The nanobody covers a largely helical surface of a bacterial ATP-binding protein, where acidic side chains lie beside exposed leucines, isoleucines and aromatic rings.

Target sequence: MHILKIKSEITNISQVESLIDNVCADLNISEDLYGNILIAVTEAANNAIVHGNAQNADKGVEFIVDRLNNELVFSVTDEGNGFDYDQLPDPTAPENIEKPDGRGIFLMKNLSDKIEFLENGSKVNITFALHE

Starting nanobody: QVQLVESGGALVQPGGSLRLSCAASGRFSGIAFLRWYRQAPGKEREWVAYISIIVIYSLYEDSVKGRFTISRDDARNTVYLQMNSLKPEDTAVYYCAAFVFENNIVKIYWGQGTQVTVSS

The predicted pose of the binder on its target:
Amino acid sequence: MHILKIKSEITNISQVESLIDNVCADLNISEDLYGNILIAVTEAANNAIVHGNAQNADKGVEFIVDRLNNELVFSVTDEGNGFDYDQLPDPTAPENIEKPDGRGIFLMKNLSDKIEFLENGSKVNITFALHE
Amino acid sequence: QVQLVESGGALVQPGGSLRLSCAASGRFSGIAFLRWYRQAPGKEREWVAYISIIVIYSLYEDSVKGRFTISRDDARNTVYLQMNSLKPEDTAVYYCAAFVFENNIVKIYWGQGTQVTVSS
């Protein structure tokens, strides 16, 4: 289990990039899955900073990485008011892919094996199945 | 479908500068971002710099912050890594990798690498 907390500044995503690389190296993650994890979790970090915390440096984003059986789970928690996912445009529609909110949800959903939005959208669990 | 060619590696003295180039050819639609990696002899490959093609920001690994700058030239389909204040510990083979979004998965295309040597 790895835990990382960063302030809501875009440049702090570099710490998330290093966390992902370290976790993937430690678990000997395949190259195909590595790319999926890197993009999906990086987009979750950007979404948490920009939309969750509105780039308020006094608010943090917490990353918890855990392995459960043959699954790798990234939990991303912001300190914002959450997201009403029932009110969002269809994230799979082509026009929504170009929007920041739609692209982030599309990438997390389509590049992972499971996604769960919790705490009224202020927490997301992104699950990747490990293939060995 | 995407081919990457690095260039610009050389032997340079400590304190010197180099600019690496990563030229992309082939189809460029779907590139999400590009990372520079480096691998020194006997060490694990590590990321160095990141540039998002679709979100306008750049990130740097802590050991190179303030010394390295990643930039792009869209007209030439080329990403650059400007390396200043070079140190012996920067000696490595430098690779660029393009992360391309294809059919709801990410494919990684690697260049062949360019050698950077920092020594007296």

Every structure and outcome here is a computed prediction, and none is a laboratory measurement. Residues are numbered sequentially along each chain, without an antibody numbering scheme. Each candidate is made from, and compared with, the working design, meaning the best so far.

## Candidate 1

What does p.Arg35Met/p.Phe101Tyr do to the starting nanobody? It is predicted to weaken binding greatly. Arg35 in CDR1 forms salt bridges with target Glu17 and Asp21, hydrogen-bonds to Tyr34 and rests against Leu38. Phe101 in CDR3 meets target Phe106, Leu107 and Leu111. The variant has no reliable pose, so either the lost charge or the added hydroxyl could be responsible.

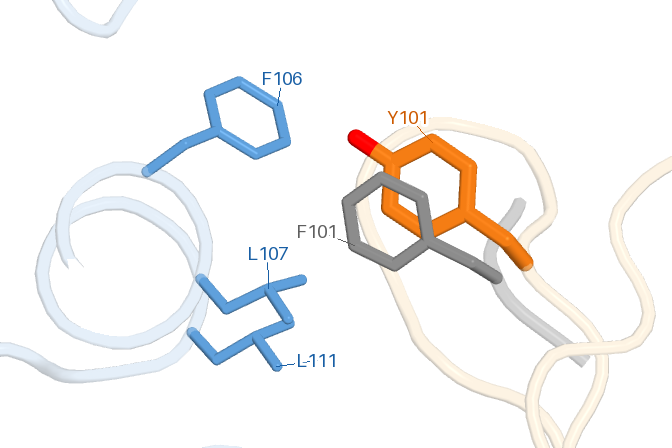
Binder p.Phe101Tyr is shown with the old side chain gray, the new one orange, and target Phe106, Leu107 and Leu111 blue. Here and below, any dashes link polar atoms that lie close in one sampled model; the description keeps to bonds found in a majority of the models.

## Candidate 2

How does p.Tyr57Lys/p.Asn104Leu fare? The modelled interface deteriorates sharply. Tyr57 in CDR2 lies against target Ile10, while Asn104 in CDR3 only grazes target Phe106, Asn110 and Leu111. A charge may sit poorly beside isoleucine, though the new contacts are uncertain.

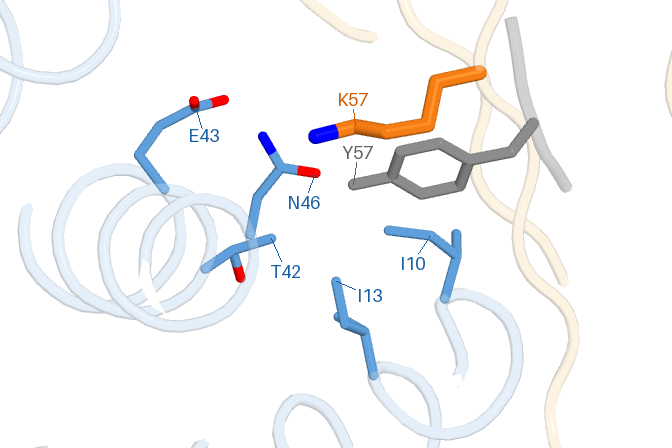
Binder p.Tyr57Lys appears with target Ile10, Ile13 and Glu43.

## Candidate 3

What follows from p.Arg35Ile/p.Leu59Ile? This is expected to be a much weaker binder, with no dependable placement. Isoleucine cannot reproduce arginine's salt bridges. In CDR2, branching nearer the backbone might also disturb the fit Leu59 has against target Thr11, Ile13, Ser14 and Glu17.

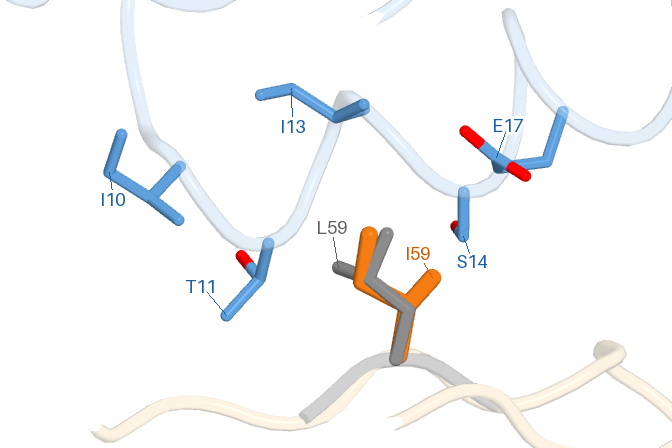
Binder p.Leu59Ile appears with target Thr11, Ile13, Ser14 and Glu17.

## Candidate 4

Where does p.Arg35Val/p.Val55Gln rank? Far below the working design, and its pose is unresolved. Val55 in CDR2 merely brushes target Arg103, so the likelier cost is at binder position 35, where valine is short and uncharged.

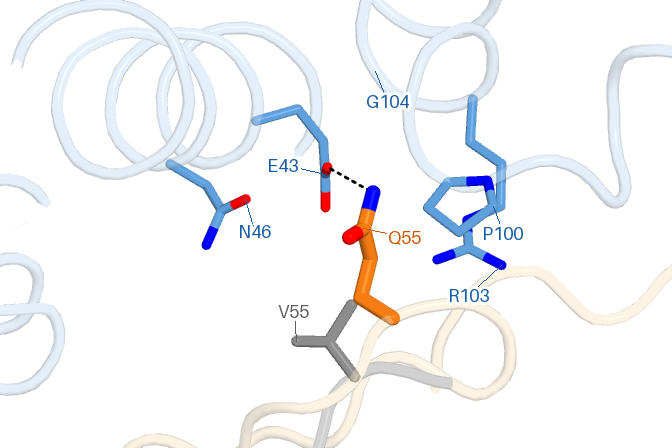
Binder p.Val55Gln appears with target Glu43, Pro100 and Arg103.

## Candidate 5

What happens with p.Tyr57Trp/p.Val106Tyr? Predicted binding falls steeply. Val106 in CDR3 nestles against target Gly35, Ile39 and Leu111, and its backbone hydrogen-bonds to Asn36. Tyrosine may crowd that space, as may tryptophan beside target Ile10, but no trustworthy pose shows either clash.

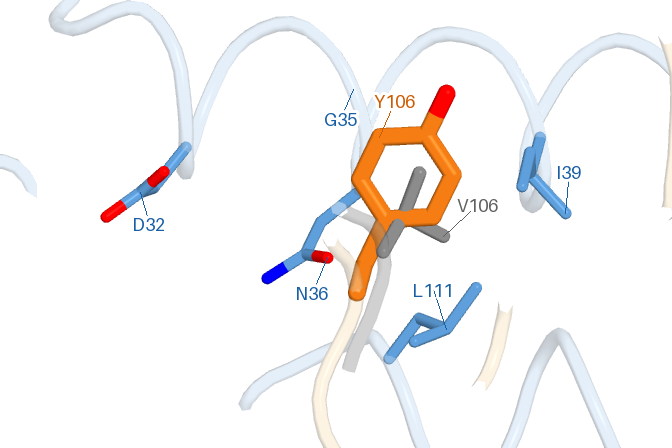
Binder p.Val106Tyr appears with target Gly35, Asn36, Ile39 and Leu111.

## Candidate 6

How does the interface respond to p.Arg35Asn/p.Val106Lys? It deteriorates severely in the model, leaving the binder's placement uncertain. Asparagine is polar but lacks arginine's reach and charge, while lysine brings a charge to valine's largely nonpolar site. Both could contribute.

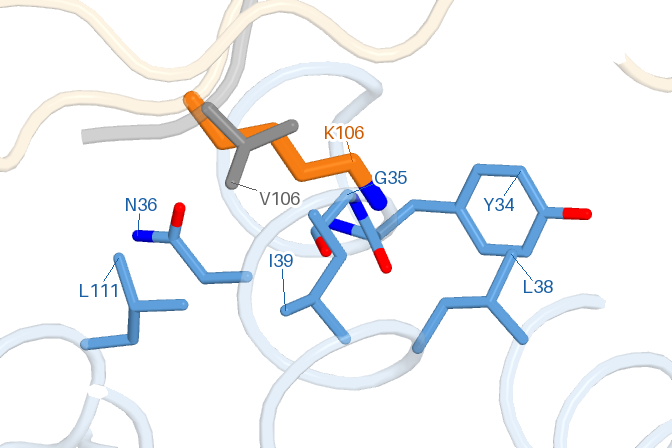
Binder p.Val106Lys appears with target Gly35, Ile39 and Leu111.

## Candidate 7

What comes of p.Arg35Tyr/p.Leu59Phe? A far weaker binder is expected, and no convincing pose emerges. Tyrosine can donate a hydrogen bond but cannot balance the charges of target Glu17 and Asp21. Phenylalanine may also be too bulky for leucine's place against the same helix.

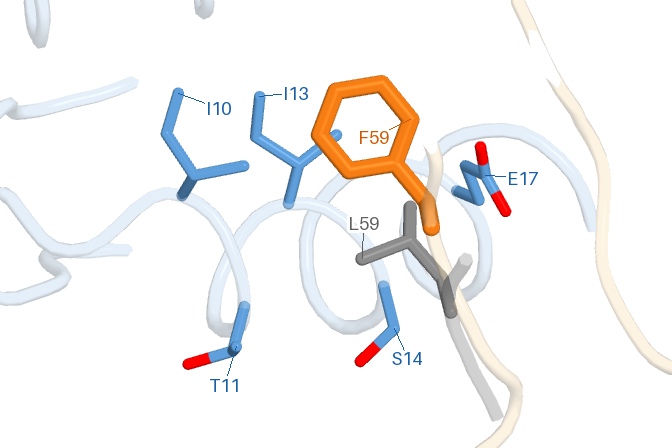
Binder p.Leu59Phe appears with target Ile13, Ser14 and Glu17.

## Candidate 8

How does p.Phe33Val/p.Arg35Glu compare? The pair is predicted to weaken binding drastically. Phe33 in CDR1 covers target Leu38 and Ile39, and valine offers less surface. Glutamate would put a negative charge near target Glu17 and Asp21, making repulsion plausible, although the new arrangement is unresolved.

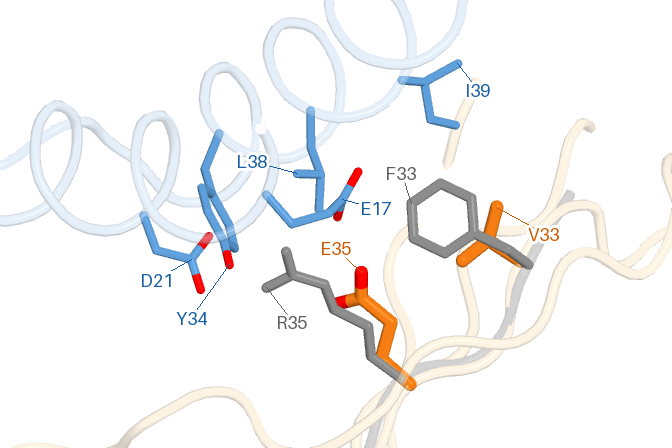
Binder p.Phe33Val/p.Arg35Glu appears with target Glu17, Asp21, Leu38 and Ile39.

## Candidate 9

What is the effect of p.Tyr57Ile/p.Phe101Leu? Predicted binding is about the same, so the starting nanobody remains the working design. Binder Ile57 keeps the contact with target Ile10, and Leu101 retains target Leu107 while losing Phe106 and Leu111. Apparently neither position strictly needs an aromatic ring.

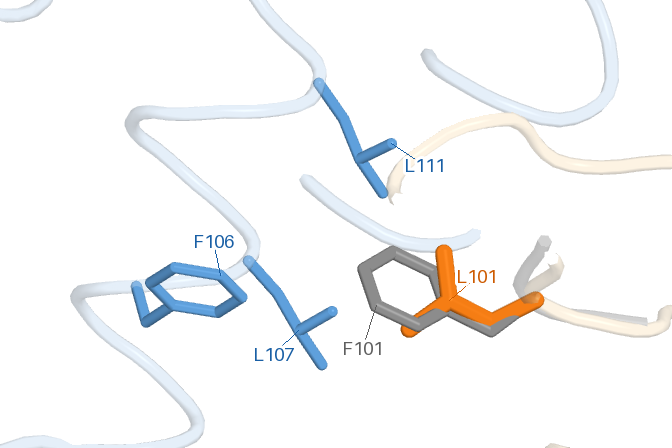
Binder p.Phe101Leu appears with target Phe106, Leu107 and Leu111.

## Candidate 10

Where does p.Arg35Pro/p.Phe101Tyr lead? To a much poorer modelled interface, without a credible pose. Proline removes arginine's polar contacts and may distort the binder's backbone. Tyr101 again accompanies the loss of Arg35, so its own effect remains unknown.

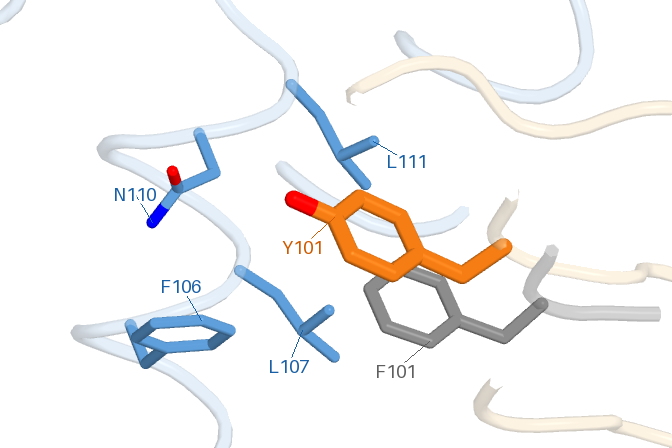
Binder p.Phe101Tyr appears with target Phe106, Leu107, Asn110 and Leu111.

## Candidate 11

How does p.Val55Arg/p.Ile105Lys fare? The modelled interface improves, and this becomes the working design. Where valine only skims target Arg103, Arg55 forms a salt bridge with target Glu43, lies against Pro100 and hydrogen-bonds to that proline's backbone. Binder position 105 stays in marginal contact with target Asn36 and Leu111. Arginine's reach and charge probably explain the gain, though neither substitution is tested alone.

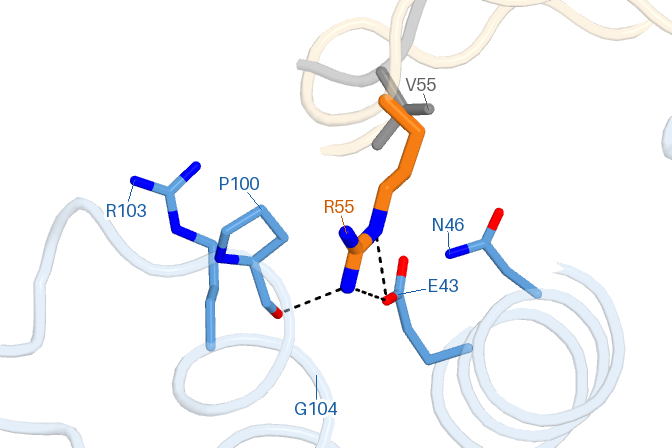
Binder p.Val55Arg appears with target Glu43, Pro100 and Arg103.

## Candidate 12

What happens with p.Phe101Leu/p.Ile108Thr? It is expected to be a weaker binder and is set aside. Here binder position 101 contacts target Leu107 both before and after. Ile108 in CDR3 leans on target Glu31 and Tyr34, whereas the smaller, more polar threonine scarcely reaches Glu31 and Gly35. That lost packing is the likelier cause.

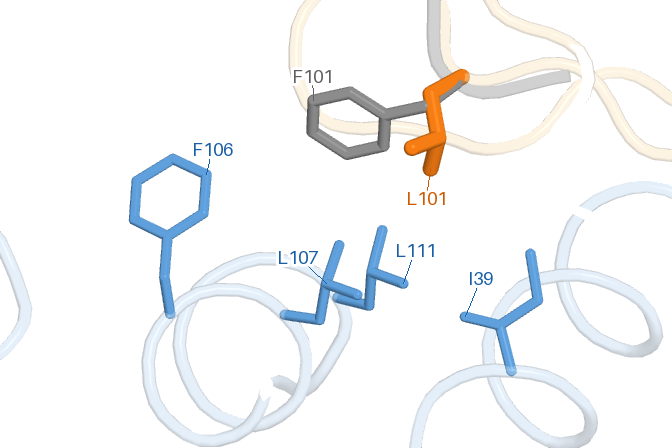
Binder p.Phe101Leu appears with target Ile39, Phe106, Leu107 and Leu111.

## Candidate 13

What follows from p.Ala32Leu/p.Ile53Tyr? The pair is predicted to strengthen binding and is carried forward. Ala32 in CDR1 hardly reaches target Ile39, but leucine settles against both Ile39 and Leu107, plausibly filling a hydrophobic gap. Binder position 53 has no consistent target contact in either form, and binder Val106 loses its contact with Ile39.

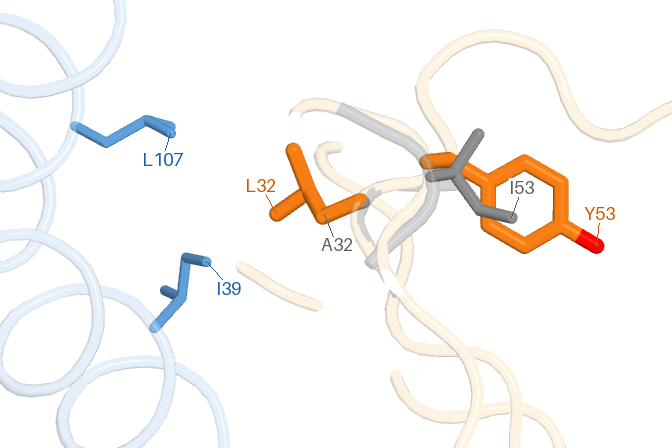
Binder p.Ala32Leu/p.Ile53Tyr appears with target Ile39 and Leu107.

## Candidate 14

Where does p.Phe33Val/p.Ile56Gly rank? It is expected to be a stronger binder and becomes the working design. Val33 keeps target Ile39 but gives up Leu38, while position 56 in CDR2 makes no lasting contact before or after. Binder Val106 regains target Ile39, and binder Ile108 gains target Gly35. The smaller side chains may let the loops settle closer. Since Val33 is tolerated here, Glu35 looks the likelier culprit in candidate 8.

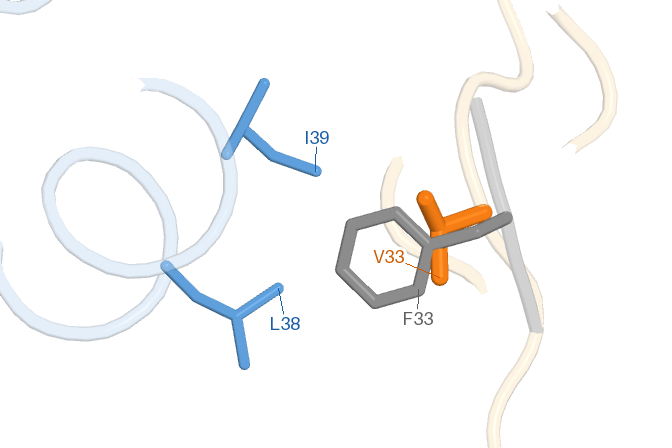
Binder p.Phe33Val appears with target Leu38 and Ile39.

## Candidate 15

What does p.Arg35Gln/p.Tyr50Pro do? The modelled interface deteriorates greatly, and no reliable pose remains. Neutral glutamine cannot keep the salt bridges to target Glu17 and Asp21. Proline removes the CDR2 ring that rests on Glu17 and may also strain the backbone.

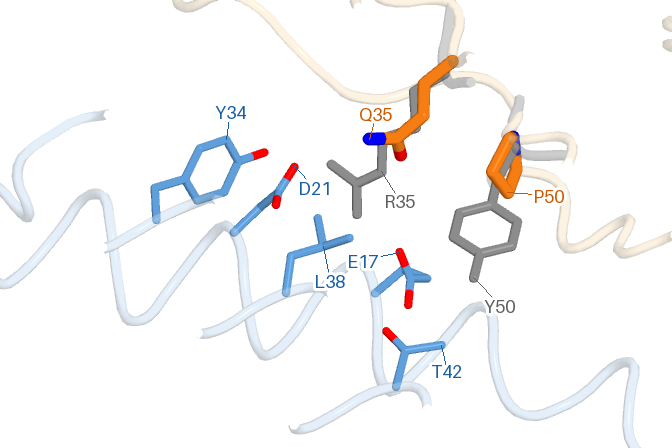
Binder p.Arg35Gln/p.Tyr50Pro appears with target Glu17, Asp21 and Tyr34.

## Candidate 16

How does p.Arg55Tyr/p.Lys107Arg compare? Predicted binding is essentially unchanged, and the working design stays. Tyr55 trades the salt bridge to target Glu43 and the contacts with Pro100 for hydrogen bonds and packing with both Glu43 and Asn46, the latter already touched by arginine. Binder position 107 still has no regular partner, while binder Arg35 adds packing against target Glu17. The gains and losses seem to balance.

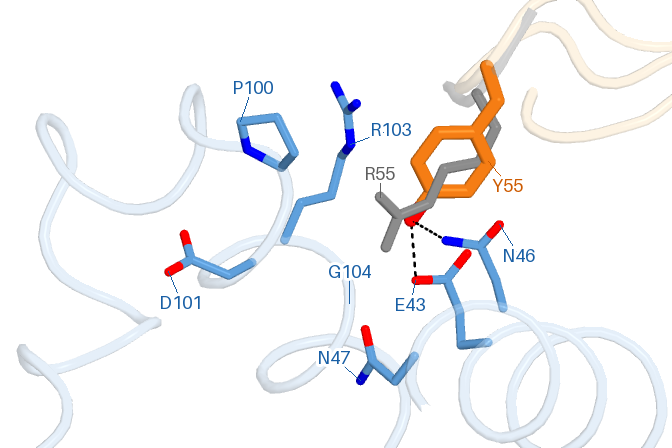
Binder p.Arg55Tyr appears with target Glu43, Asn46 and Pro100.

## What the predictions favor

Candidate 14 is the best overall and is expected to be a far stronger binder than the start. It carries p.Ala32Leu/p.Phe33Val/p.Ile53Tyr/p.Val55Arg/p.Ile56Gly/p.Ile105Lys.

Final nanobody: QVQLVESGGALVQPGGSLRLSCAASGRFSGILVLRWYRQAPGKEREWVAYISYIRGYSLYEDSVKGRFTISRDDARNTVYLQMNSLKPEDTAVYYCAAFVFENNKVKIYWGQGTQVTVSS

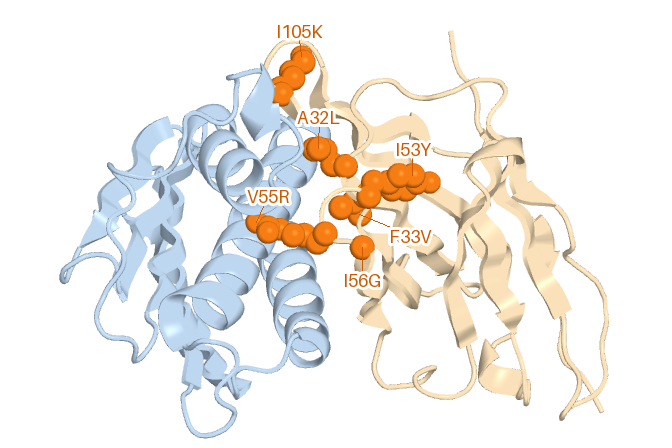
The whole final complex shows the target pale blue, the binder pale orange and the side chains that differ from the start as orange spheres.

The predictions favor arginine at binder position 35, facing target Glu17 and Asp21. Every candidate that replaces it fares far worse, though each carries a second substitution. At binder position 55, they favor a side chain that can reach target Glu43 and make polar contacts, as arginine and tyrosine do.

Across target Ile39, Leu107 and Leu111, they favor closely fitted hydrophobic residues: binder Leu32, Val33, Val106 and Phe101, with leucine tolerated at 101 in one pairing. Binder Ile108, Leu59 and tyrosine or isoleucine at 57 extend the packing. Binder Tyr37, Trp47, Phe99 and Trp110 also make contacts but are never varied.

The paired results chiefly argue against losing binder Arg35 and, more tentatively, against charge or extra bulk at 57 and 106, or a small polar residue at 108.